# A nanobody against a DUF4352 domain protein

Our target was a DUF4352 domain-containing protein from Flavobacteriales. The binding site spanned several β-strands and neighboring loops, mixing aromatic and aliphatic side chains with charged ones. The binder was a 123-residue nanobody. All the structures and binding effects here came from a prediction model, and none was measured at the bench.

Target sequence: MILFLFTPILFLSQVDLSTMKSNTSTKTNWKKYTKQEGILIEYSFQQDNPTRAYKGEYLLLRITNSSNLNRHISWDFSAIYNSERCLNCDSNNEELHFENTVKANSSLTGNINNNKKGPLVIFHKFTDENYKGKRALEWQSFELKKLHIK

Starting nanobody: QVQLQESGGGLVQAGGSLRLSCTASGRTSSILFQGWFRQAPGKDREFVAAIFVLLNDTDNAGSVKGRFTISRDNAKNTVYLQMNSLKPEDTAVYYCAALVMGPKESTGPYLYWGQGTQVTVSS

Computed backbone of the complex, before any changes:
Amino acid sequence: MILFLFTPILFLSQVDLSTMKSNTSTKTNWKKYTKQEGILIEYSFQQDNPTRAYKGEYLLLRITNSSNLNRHISWDFSAIYNSERCLNCDSNNEELHFENTVKANSSLTGNINNNKKGPLVIFHKFTDENYKGKRALEWQSFELKKLHIK
Amino acid sequence: QVQLQESGGGLVQAGGSLRLSCTASGRTSSILFQGWFRQAPGKDREFVAAIFVLLNDTDNAGSVKGRFTISRDNAKNTVYLQMNSLKPEDTAVYYCAALVMGPKESTGPYLYWGQGTQVTVSS
């Protein structure tokens, strides 16, 4: 019996951004995505201009292993840009696949400037006031699909 | 790592046309976005046009709507910007940009930039 066979809760773990208030603070405010079996997954949004060319907003992910065992964690990132379009819903894009081992009593944290641990930093939208393109092409919700915790 | 190669810039008289090309090479299977920004002297860089590759959708800034057309050759990972009815205010360095979801070994998702190609529209 695999715990994920009971995943109606995991199907409901989609994060919808259409109701979220804009955060202009430079402090990172971590929100809970899920907590199970001693693993806490959190998300946060950070505005930055890492190339100093154009401002954007980025999704940061953090995984905390509060158990006394090393844990193996994987997922496929997906996002919905409007009600009709989904990034990586039916594909196996390896760039959107996270897989890693998180040591006992430790964390992996997305960092725009130094993220070597898979896709823990994901572009959300342009935020530059000079951006005059479609806002509907920013993604409105995301999900960590096929979440597997060993 | 993605590399972007721009071409097609130059000098043209007002009312004329130019076609810019931007070819992406390297690890290109995960390009979400490929498009064009421009920067005139003393001004901030501004968005021109883009294709959201996996969504097969395009977008243009209002100031170039109806004059500039963006298209993509998926087999070549090349984006074209057809610029018609050029005006002196279109004079700028045009930068190709591509948004690539980060590879497993590298830091973060990357917004890659080309070196820029000069477009000069004489009056």
């Amino acid at each position: 019996m695999i715990l994920f066979l009971f995943t109606p809760i995991l199907f409901l773990s989609q994060v919808d951004l259409s109701t979220m208030k804009s955060n202009t603070s430079t402090k990172t405010n971590w929100k809970k995505y899920t907590k199970q079996e001693g693993i806490l997954i959190e998300y946060s949004f950070q505005q930055d201009n890492p190339t100093r060319a154009y401002k954007g907003e980025y999704l940061l992910l953090r995984i905390t292993n509060s158990s006394n065992l090393n844990r193996h964690i994987s997922w496929d990132f997906s996002a919905i840009y409007n009600s009709e379009r989904c990034l990586n819903c039916d594909s196996n894009n390896e760039e959107l696949h996270f897989e890693n081992t998180v040591k006992a009593n430790s964390s992996l944290t997305g960092n725009i400037n130094n993220n070597k641990k898979g896709p823990l930093v994901i572009f959300h939208k342009f935020t530059d006031e000079n951006y005059k393109g479609k806002r509907a092409l920013e993604w409105q919700s995301f999900e960590l699909k096929k979440l597997h915790i060993k | 790592q993605v590399q972007l190669q721009e071409s097609g810039g130059g000098l043209v008289q007002a009312g004329g046309s130019l076609r810019l090309s931007c070819t992406a090479s390297g690890r290109t299977s995960s390009i979400l976005f490929q498009g064009w920004f421009r920067q005139a002297p003393g001004k901030d860089r501004e968005f021109v046009a883009a294709i959201f590759v996996l969504l097969n959708d395009t977008d243009n800034a209002g100031s170039v709507k109806g004059r500039f057309t963006i298209s993509r050759d998926n087999a070549k990972n090349t984006v074209y910007l057809q610029m018609n009815s050029l005006k002196p205010e279109d004079t700028a360095v045009y930068y190709c940009a591509a948004l690539v979801m980060g590879p497993k070994e590298s830091t973060g998702p990357y917004l890659y930039w080309g070196q820029g190609t000069q477009v000069t529209v004489s009056s």

Numbering ran sequentially along each chain, without an antibody scheme. At the start, the nanobody's CDR1 reached target Glu95, Leu87 and Phe126, its CDR2 lay against Tyr81, Arg85 and Leu137, and its CDR3 met Leu96 and Phe123, among others. A script chose the mutations, all in the nanobody, and each variant was compared with the parent sequence, meaning the best design up to that point.

## Contacts along the CDR loops

The first variant, p.Leu55Gly + p.Ser106Val, was predicted to diminish binding. In CDR2, Leu55 had rested against target Tyr81 and Arg85, while Ser106 in CDR3 had only grazed Asn115 and Lys116. The variant could not be placed reliably. Removing the leucine side chain plausibly cost hydrophobic contact, though the valine may have contributed. We kept the parent sequence.

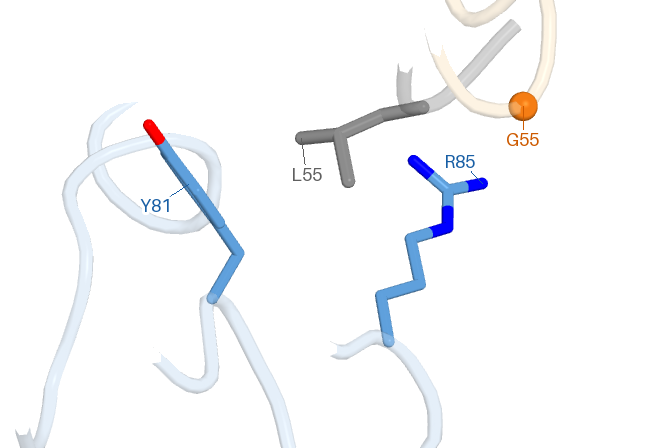
The p.Leu55Gly mutation near target Tyr81 and Arg85, with the variant laid onto the earlier pose; in the close-ups, old side chains are gray, new ones orange and target residues blue. These views use one predicted model apiece and draw its polar contacts as dashes; only those that persist from model to model count as bonds in the text.

With p.Pro109Gly, predicted binding was essentially unchanged. This CDR3 proline had no consistent partner, and the glycine merely brushed target Tyr54 and Tyr58. The pose shifted, and framework Phe47 left target Gly133. The proline's rigidity seemed dispensable, but the mutation was not retained.

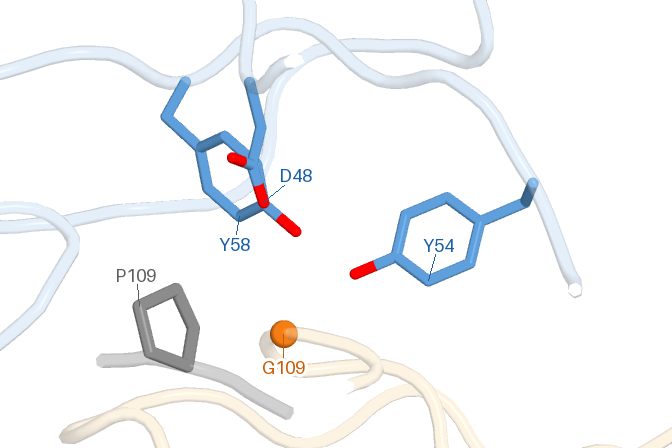
The p.Pro109Gly mutation with target Asp48, Tyr54 and Tyr58, the old binder laid onto the new pose.

In CDR1, p.Arg27Asp + p.Ser30Leu came out level by the score. Arg27 had formed a salt bridge with target Glu95, which Ser30 also touched. An aspartate might have been expected to repel that glutamate, but the pose was too uncertain to show why no penalty appeared. The parent sequence stayed.

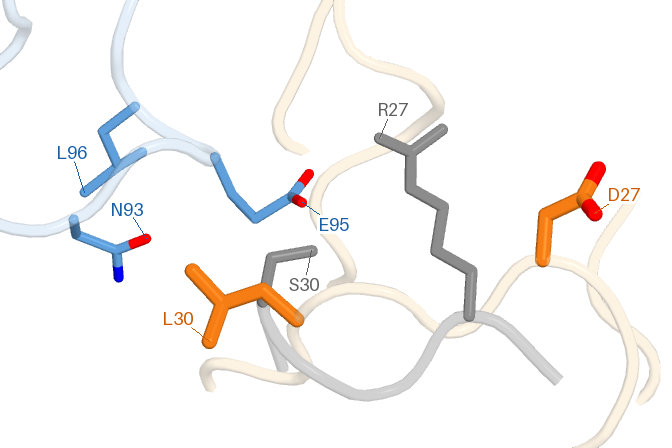
The p.Arg27Asp + p.Ser30Leu mutations with target Asn93, Glu95 and Leu96.

The CDR3 mutation p.Lys104Ser was computed to be neutral and was also left behind. The lysine had skimmed target Glu94, Glu95 and His97, whereas the serine skimmed Asn115 and Lys116. Nanobody Leu32 exchanged target Leu87 for Leu137. Trading one marginal set of contacts for another apparently mattered little.

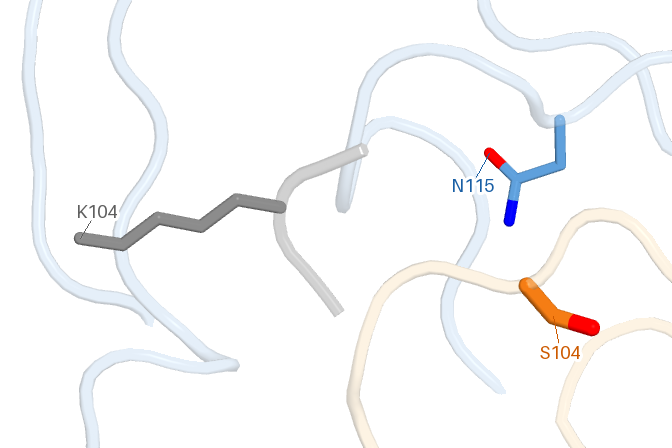
The p.Lys104Ser mutation with target Asn115, the old binder laid onto the new pose.

## The hydrophobic surface around target Leu96 and Phe123

Also in CDR3, p.Met101Leu was predicted to boost binding. Methionine had reached target Phe77, Leu87, Leu96 and Ile122, and leucine kept only Leu87 and Leu96. However, the backbones of nanobody Pro103 and Lys104 gained hydrogen bonds to target Asn115 and Glu95, respectively. A shorter, branched side chain may have let the loop settle more favorably, even while touching less itself. This became the parent sequence.

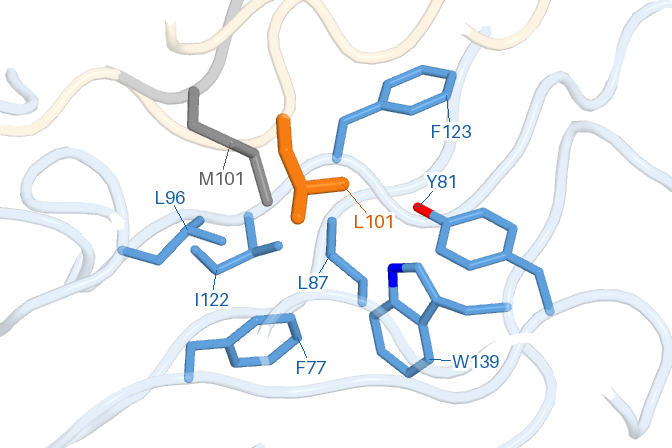
The p.Met101Leu mutation among target Phe77, Tyr81, Leu87, Leu96, Ile122, Phe123 and Trp139.

The pair p.Phe33Thr + p.Leu99Asn was far inferior by the score. Phe33 in CDR1 had lain against target Phe126 and Leu137, and Leu99 in CDR3 against Phe123. No dependable pose emerged afterward. Small polar side chains probably made poor partners for this oily surface, although their separate effects were unknown. Both mutations were discarded.

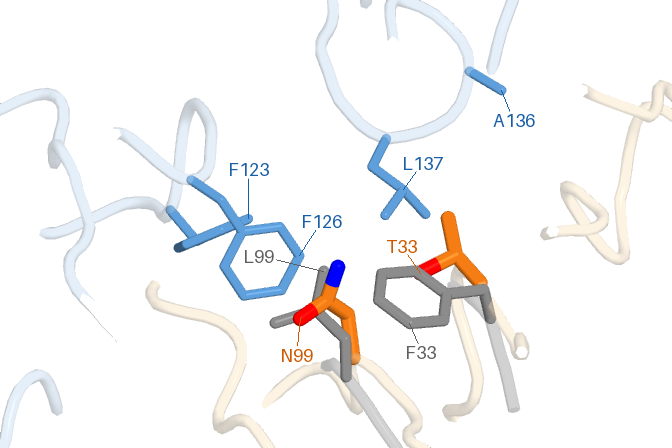
The p.Phe33Thr + p.Leu99Asn mutations with target Phe123, Phe126, Ala136 and Leu137.

## CDR2 and the strands bearing target Tyr81 and Arg85

Next, p.Phe52His + p.Ser106Gly was computed to be strongly favorable. In CDR2, Phe52 had touched target Leu137, whereas histidine both leaned on Tyr81 and hydrogen-bonded to it. Gly106, like the serine, hardly met Asn115 and Lys116. Elsewhere, nanobody Ser29 gained a hydrogen bond to target Glu95, Phe33 reached Phe123, and the Leu55 backbone bonded to Arg85, while some contacts, including the Pro103 bond, disappeared. A ring able to hydrogen-bond likely suited the tyrosine, but glycine's flexibility could also have helped. Both mutations entered the parent sequence.

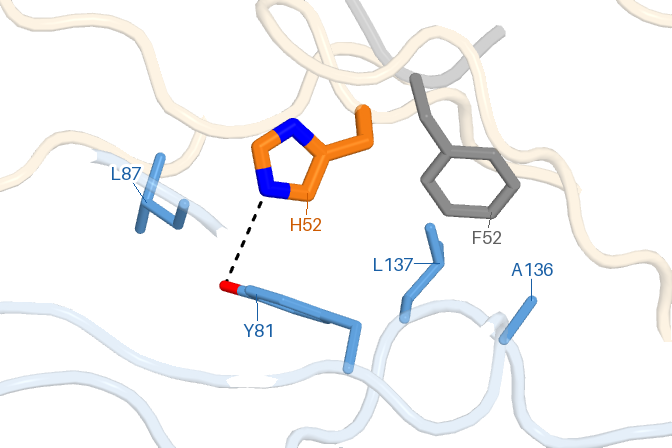
The p.Phe52His mutation with target Tyr81, Leu87, Ala136 and Leu137.

On that background, p.Leu55Gln was predicted to diminish binding sharply. Besides its backbone bond, Leu55 had nestled against target Tyr81, Arg85 and Leu87. With glutamine, the model found no convincing placement. This single mutation isolated position 55 and suggested that a polar amide could not stand in for a branched hydrocarbon. Leucine stayed.

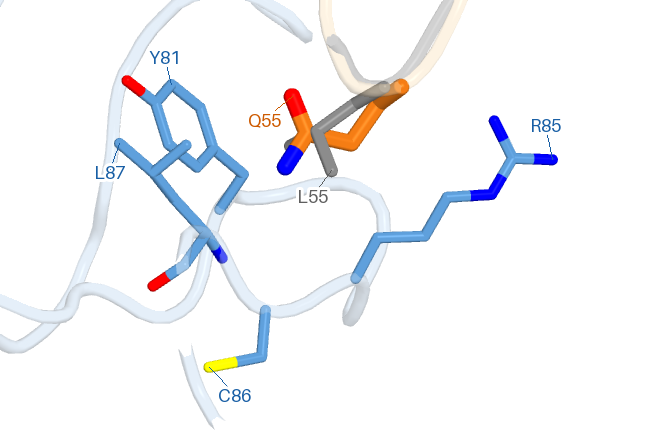
The p.Leu55Gln mutation with target Tyr81, Arg85, Cys86 and Leu87, the variant laid onto the earlier pose.

The variant p.Asp57Leu + p.Leu101Ile proved superior by the score. Asp57 in CDR2 had made a hydrogen bond to target Ser83 and a salt bridge to Arg85. Leucine gave up both and settled against Tyr81 and Arg85. Ile101 kept its predecessor's contacts with target Glu95 and Leu96 and added Phe98. Nanobody Lys104 gained a bond to the His97 backbone, while Asp59 lost one to the Leu137 backbone. New nonpolar contact may have outweighed the lost bonds, but neither mutation was tried alone. Both were carried forward.

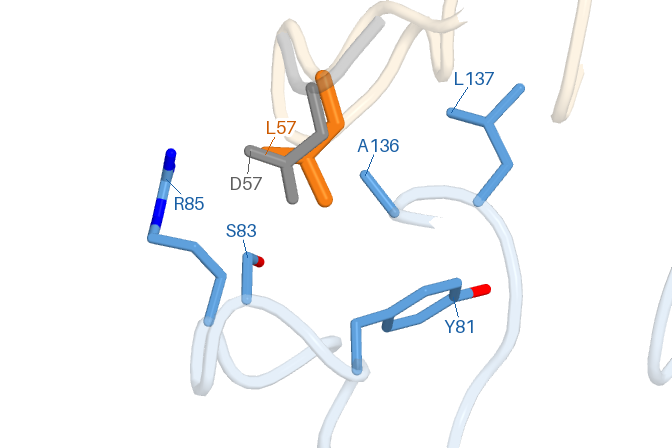
The p.Asp57Leu mutation with target Tyr81, Ser83, Arg85, Ala136 and Leu137.

For p.Leu55His, the computed effect was strongly unfavorable. Leucine had by then contacted target Tyr81, Cys86 and Leu87. Histidine touched Tyr81 and Arg85 and bonded to the Cys86 backbone, but lost Leu87 and the backbone bond to Arg85. Nanobody Leu54 also left Leu87, although Leu32 reached it, and framework Phe37 left target Phe126. The new hydrogen bond apparently could not replace leucine's fit, and the variant was dropped.

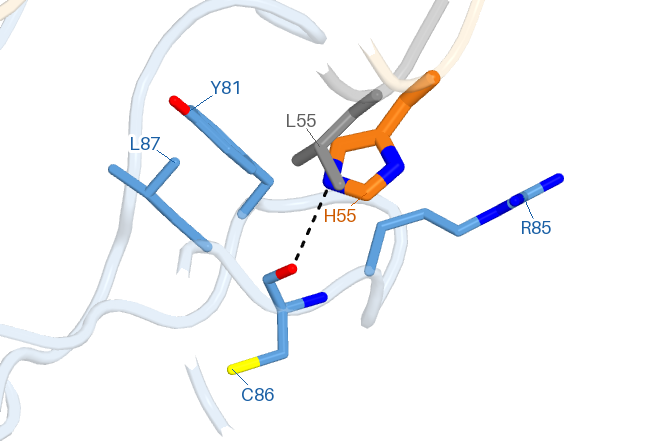
The p.Leu55His mutation with target Tyr81, Arg85, Cys86 and Leu87.

Combining p.Ser30Leu + p.Leu57Phe left predicted binding about where it was. Leu30 made fuller contact with target Glu95 than serine had, and Phe57 added Ala136 and Leu137 to Tyr81 and Arg85. Meanwhile, framework Glu46 lost its bond to target Asn130, and Phe47 left Phe126. Gains and losses may have canceled, so the larger side chains brought no net benefit and were not kept.

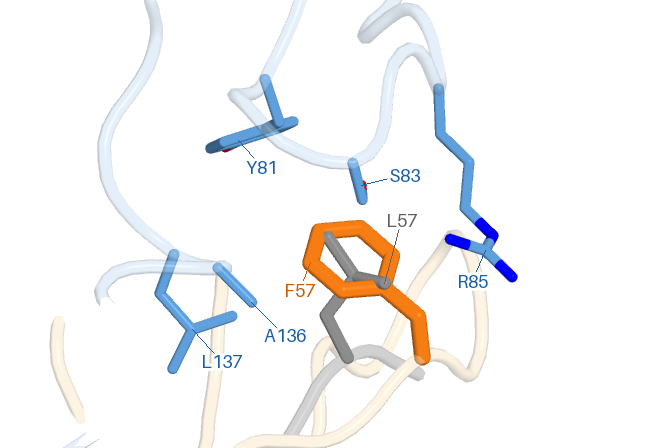
The p.Leu57Phe mutation with target Tyr81, Ser83, Arg85, Ala136 and Leu137.

## The target loops around Glu95 and Tyr131

By the score, p.Arg27Leu + p.Asp59Tyr was greatly inferior. Leu27 only grazed target Glu95, where arginine had formed its salt bridge. Asp59 in CDR2 had hydrogen-bonded to target Tyr131 and the Ala136 backbone, whereas tyrosine lay against Tyr131, Lys134 and Leu137 without either bond. The pose shifted, and nanobody Ser29 and Glu46 lost their hydrogen bonds too. Since replacing Arg27 had been tolerated earlier, the bulky tyrosine was the likelier cause, though this remained an inference. The parent sequence stood.

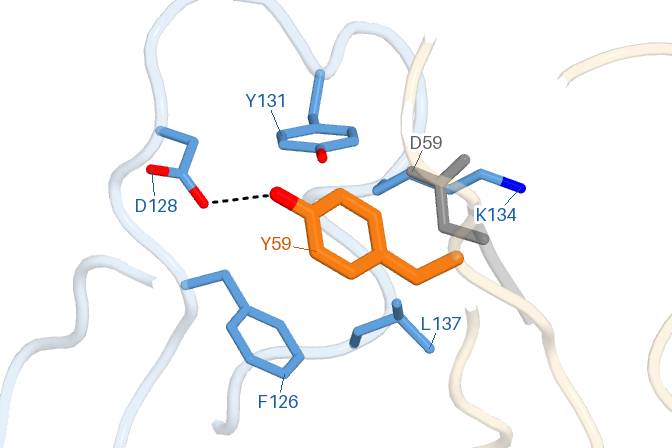
The p.Asp59Tyr mutation with target Phe126, Asp128, Tyr131, Lys134 and Leu137, the old binder laid onto the new pose.

The aromatic pair p.Ser29Tyr + p.Tyr110Trp made no appreciable difference to predicted binding. In CDR1, Tyr29 replaced a hydrogen bond to target Glu95 with simple contact. In CDR3, Trp110 kept target Tyr58, added Asn115 and Val121, and bonded to the backbone of target Ile112. However, the Arg27 salt bridge disappeared, and nanobody Ile101 left Phe98. These losses perhaps offset the tryptophan's reach, and neither mutation was adopted.

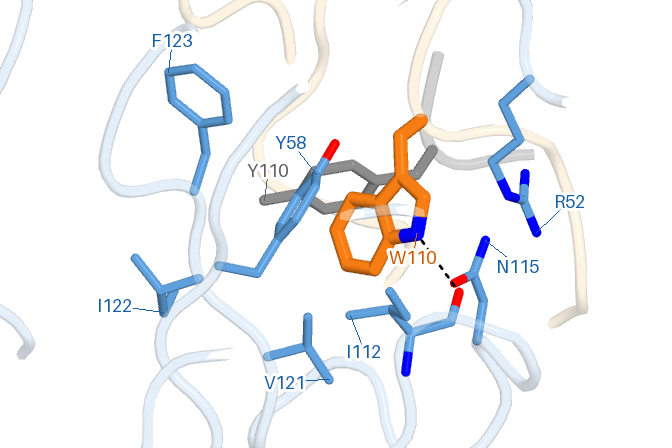
The p.Tyr110Trp mutation with target Arg52, Tyr58, Ile112, Asn115, Val121, Ile122 and Phe123.

## CDR2 between target Leu87 and Leu137

The CDR2 variant p.Leu55Tyr + p.Thr58Ile was computed to be unfavorable. Like histidine before it, Tyr55 bonded to the target Cys86 backbone while giving up Leu87 and the backbone bond to Arg85. Nanobody Leu54 again left Leu87. Position 58 remained marginal, just brushing target Ala136. The repeated pattern suggested that rings fitted position 55 less well than leucine, although Ile58 could have shared the cost. We set the variant aside.

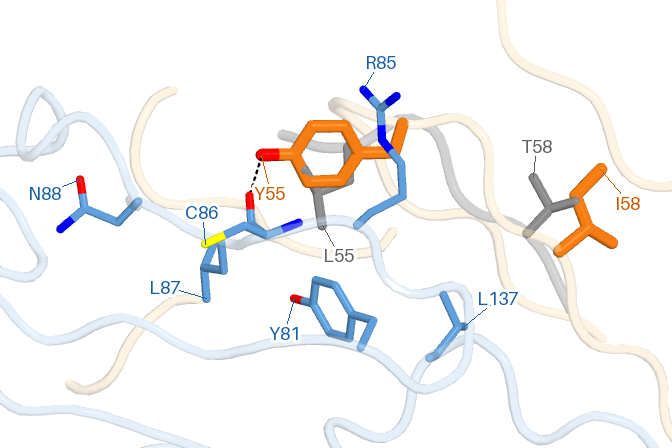
The p.Leu55Tyr + p.Thr58Ile mutations with target Tyr81, Arg85, Cys86, Leu87, Asn88 and Leu137.

With p.His52Ile + p.Thr58Val, the model predicted diminished binding. Ile52 touched target Tyr81 and Leu137 but could not reproduce histidine's hydrogen bond to Tyr81. Val58, like threonine, scarcely met Ala136 and Leu137, and nanobody Ala50 lost target Phe126. The result fitted a useful role for the histidine bond, without excluding a cost from replacing Thr58. The parent sequence was retained.

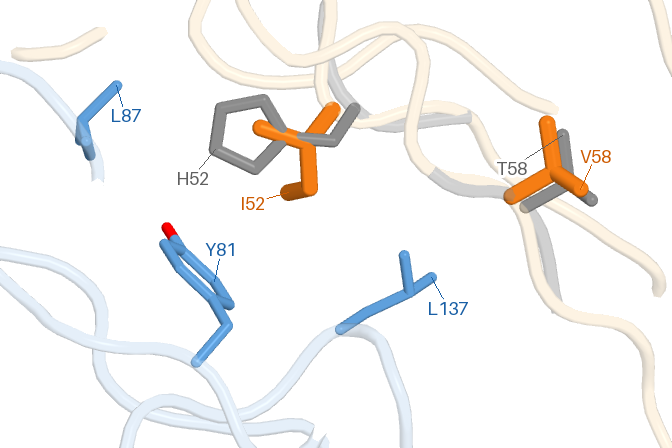
The p.His52Ile + p.Thr58Val mutations with target Tyr81, Leu87 and Leu137.

## The whole interface

The best design carried p.Phe52His + p.Asp57Leu + p.Met101Ile + p.Ser106Gly. It was far superior to the starting nanobody by the score, and its interface was predicted with confidence.

Final nanobody: QVQLQESGGGLVQAGGSLRLSCTASGRTSSILFQGWFRQAPGKDREFVAAIHVLLNLTDNAGSVKGRFTISRDNAKNTVYLQMNSLKPEDTAVYYCAALVIGPKEGTGPYLYWGQGTQVTVSS

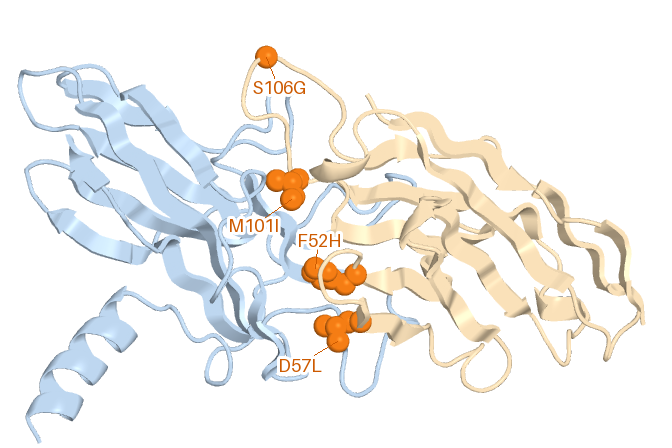
The final complex, with the target pale blue, the nanobody pale orange and the side chains that differ from the start as orange spheres.

What did this target want from a binder? The predictions favored hydrophobic cover for target Phe123, Phe126 and Leu137, supplied by nanobody Phe33 and Leu99, with framework Phe37 and Phe47 also meeting Phe126. They favored a branched aliphatic side chain at nanobody position 101, beside target Leu96 and Phe98. In CDR2, the clearest preference was leucine at 55, against target Tyr81 and Leu87. Paired mutations also pointed to a hydrogen-bonding histidine at 52 for Tyr81, a hydrophobic residue at 57 against Tyr81 and Arg85, and a small hydrogen-bond acceptor at 59 for Tyr131.

The predictions argued against polar or aromatic replacements for Leu55, against making positions 33 and 99 polar together, and, less certainly, against bulk at 59. Salt bridges to target Glu95 and Arg85 appeared dispensable, and larger side chains at nanobody positions 29, 30, 57 and 110, tried in pairs, added contacts without improving predicted binding.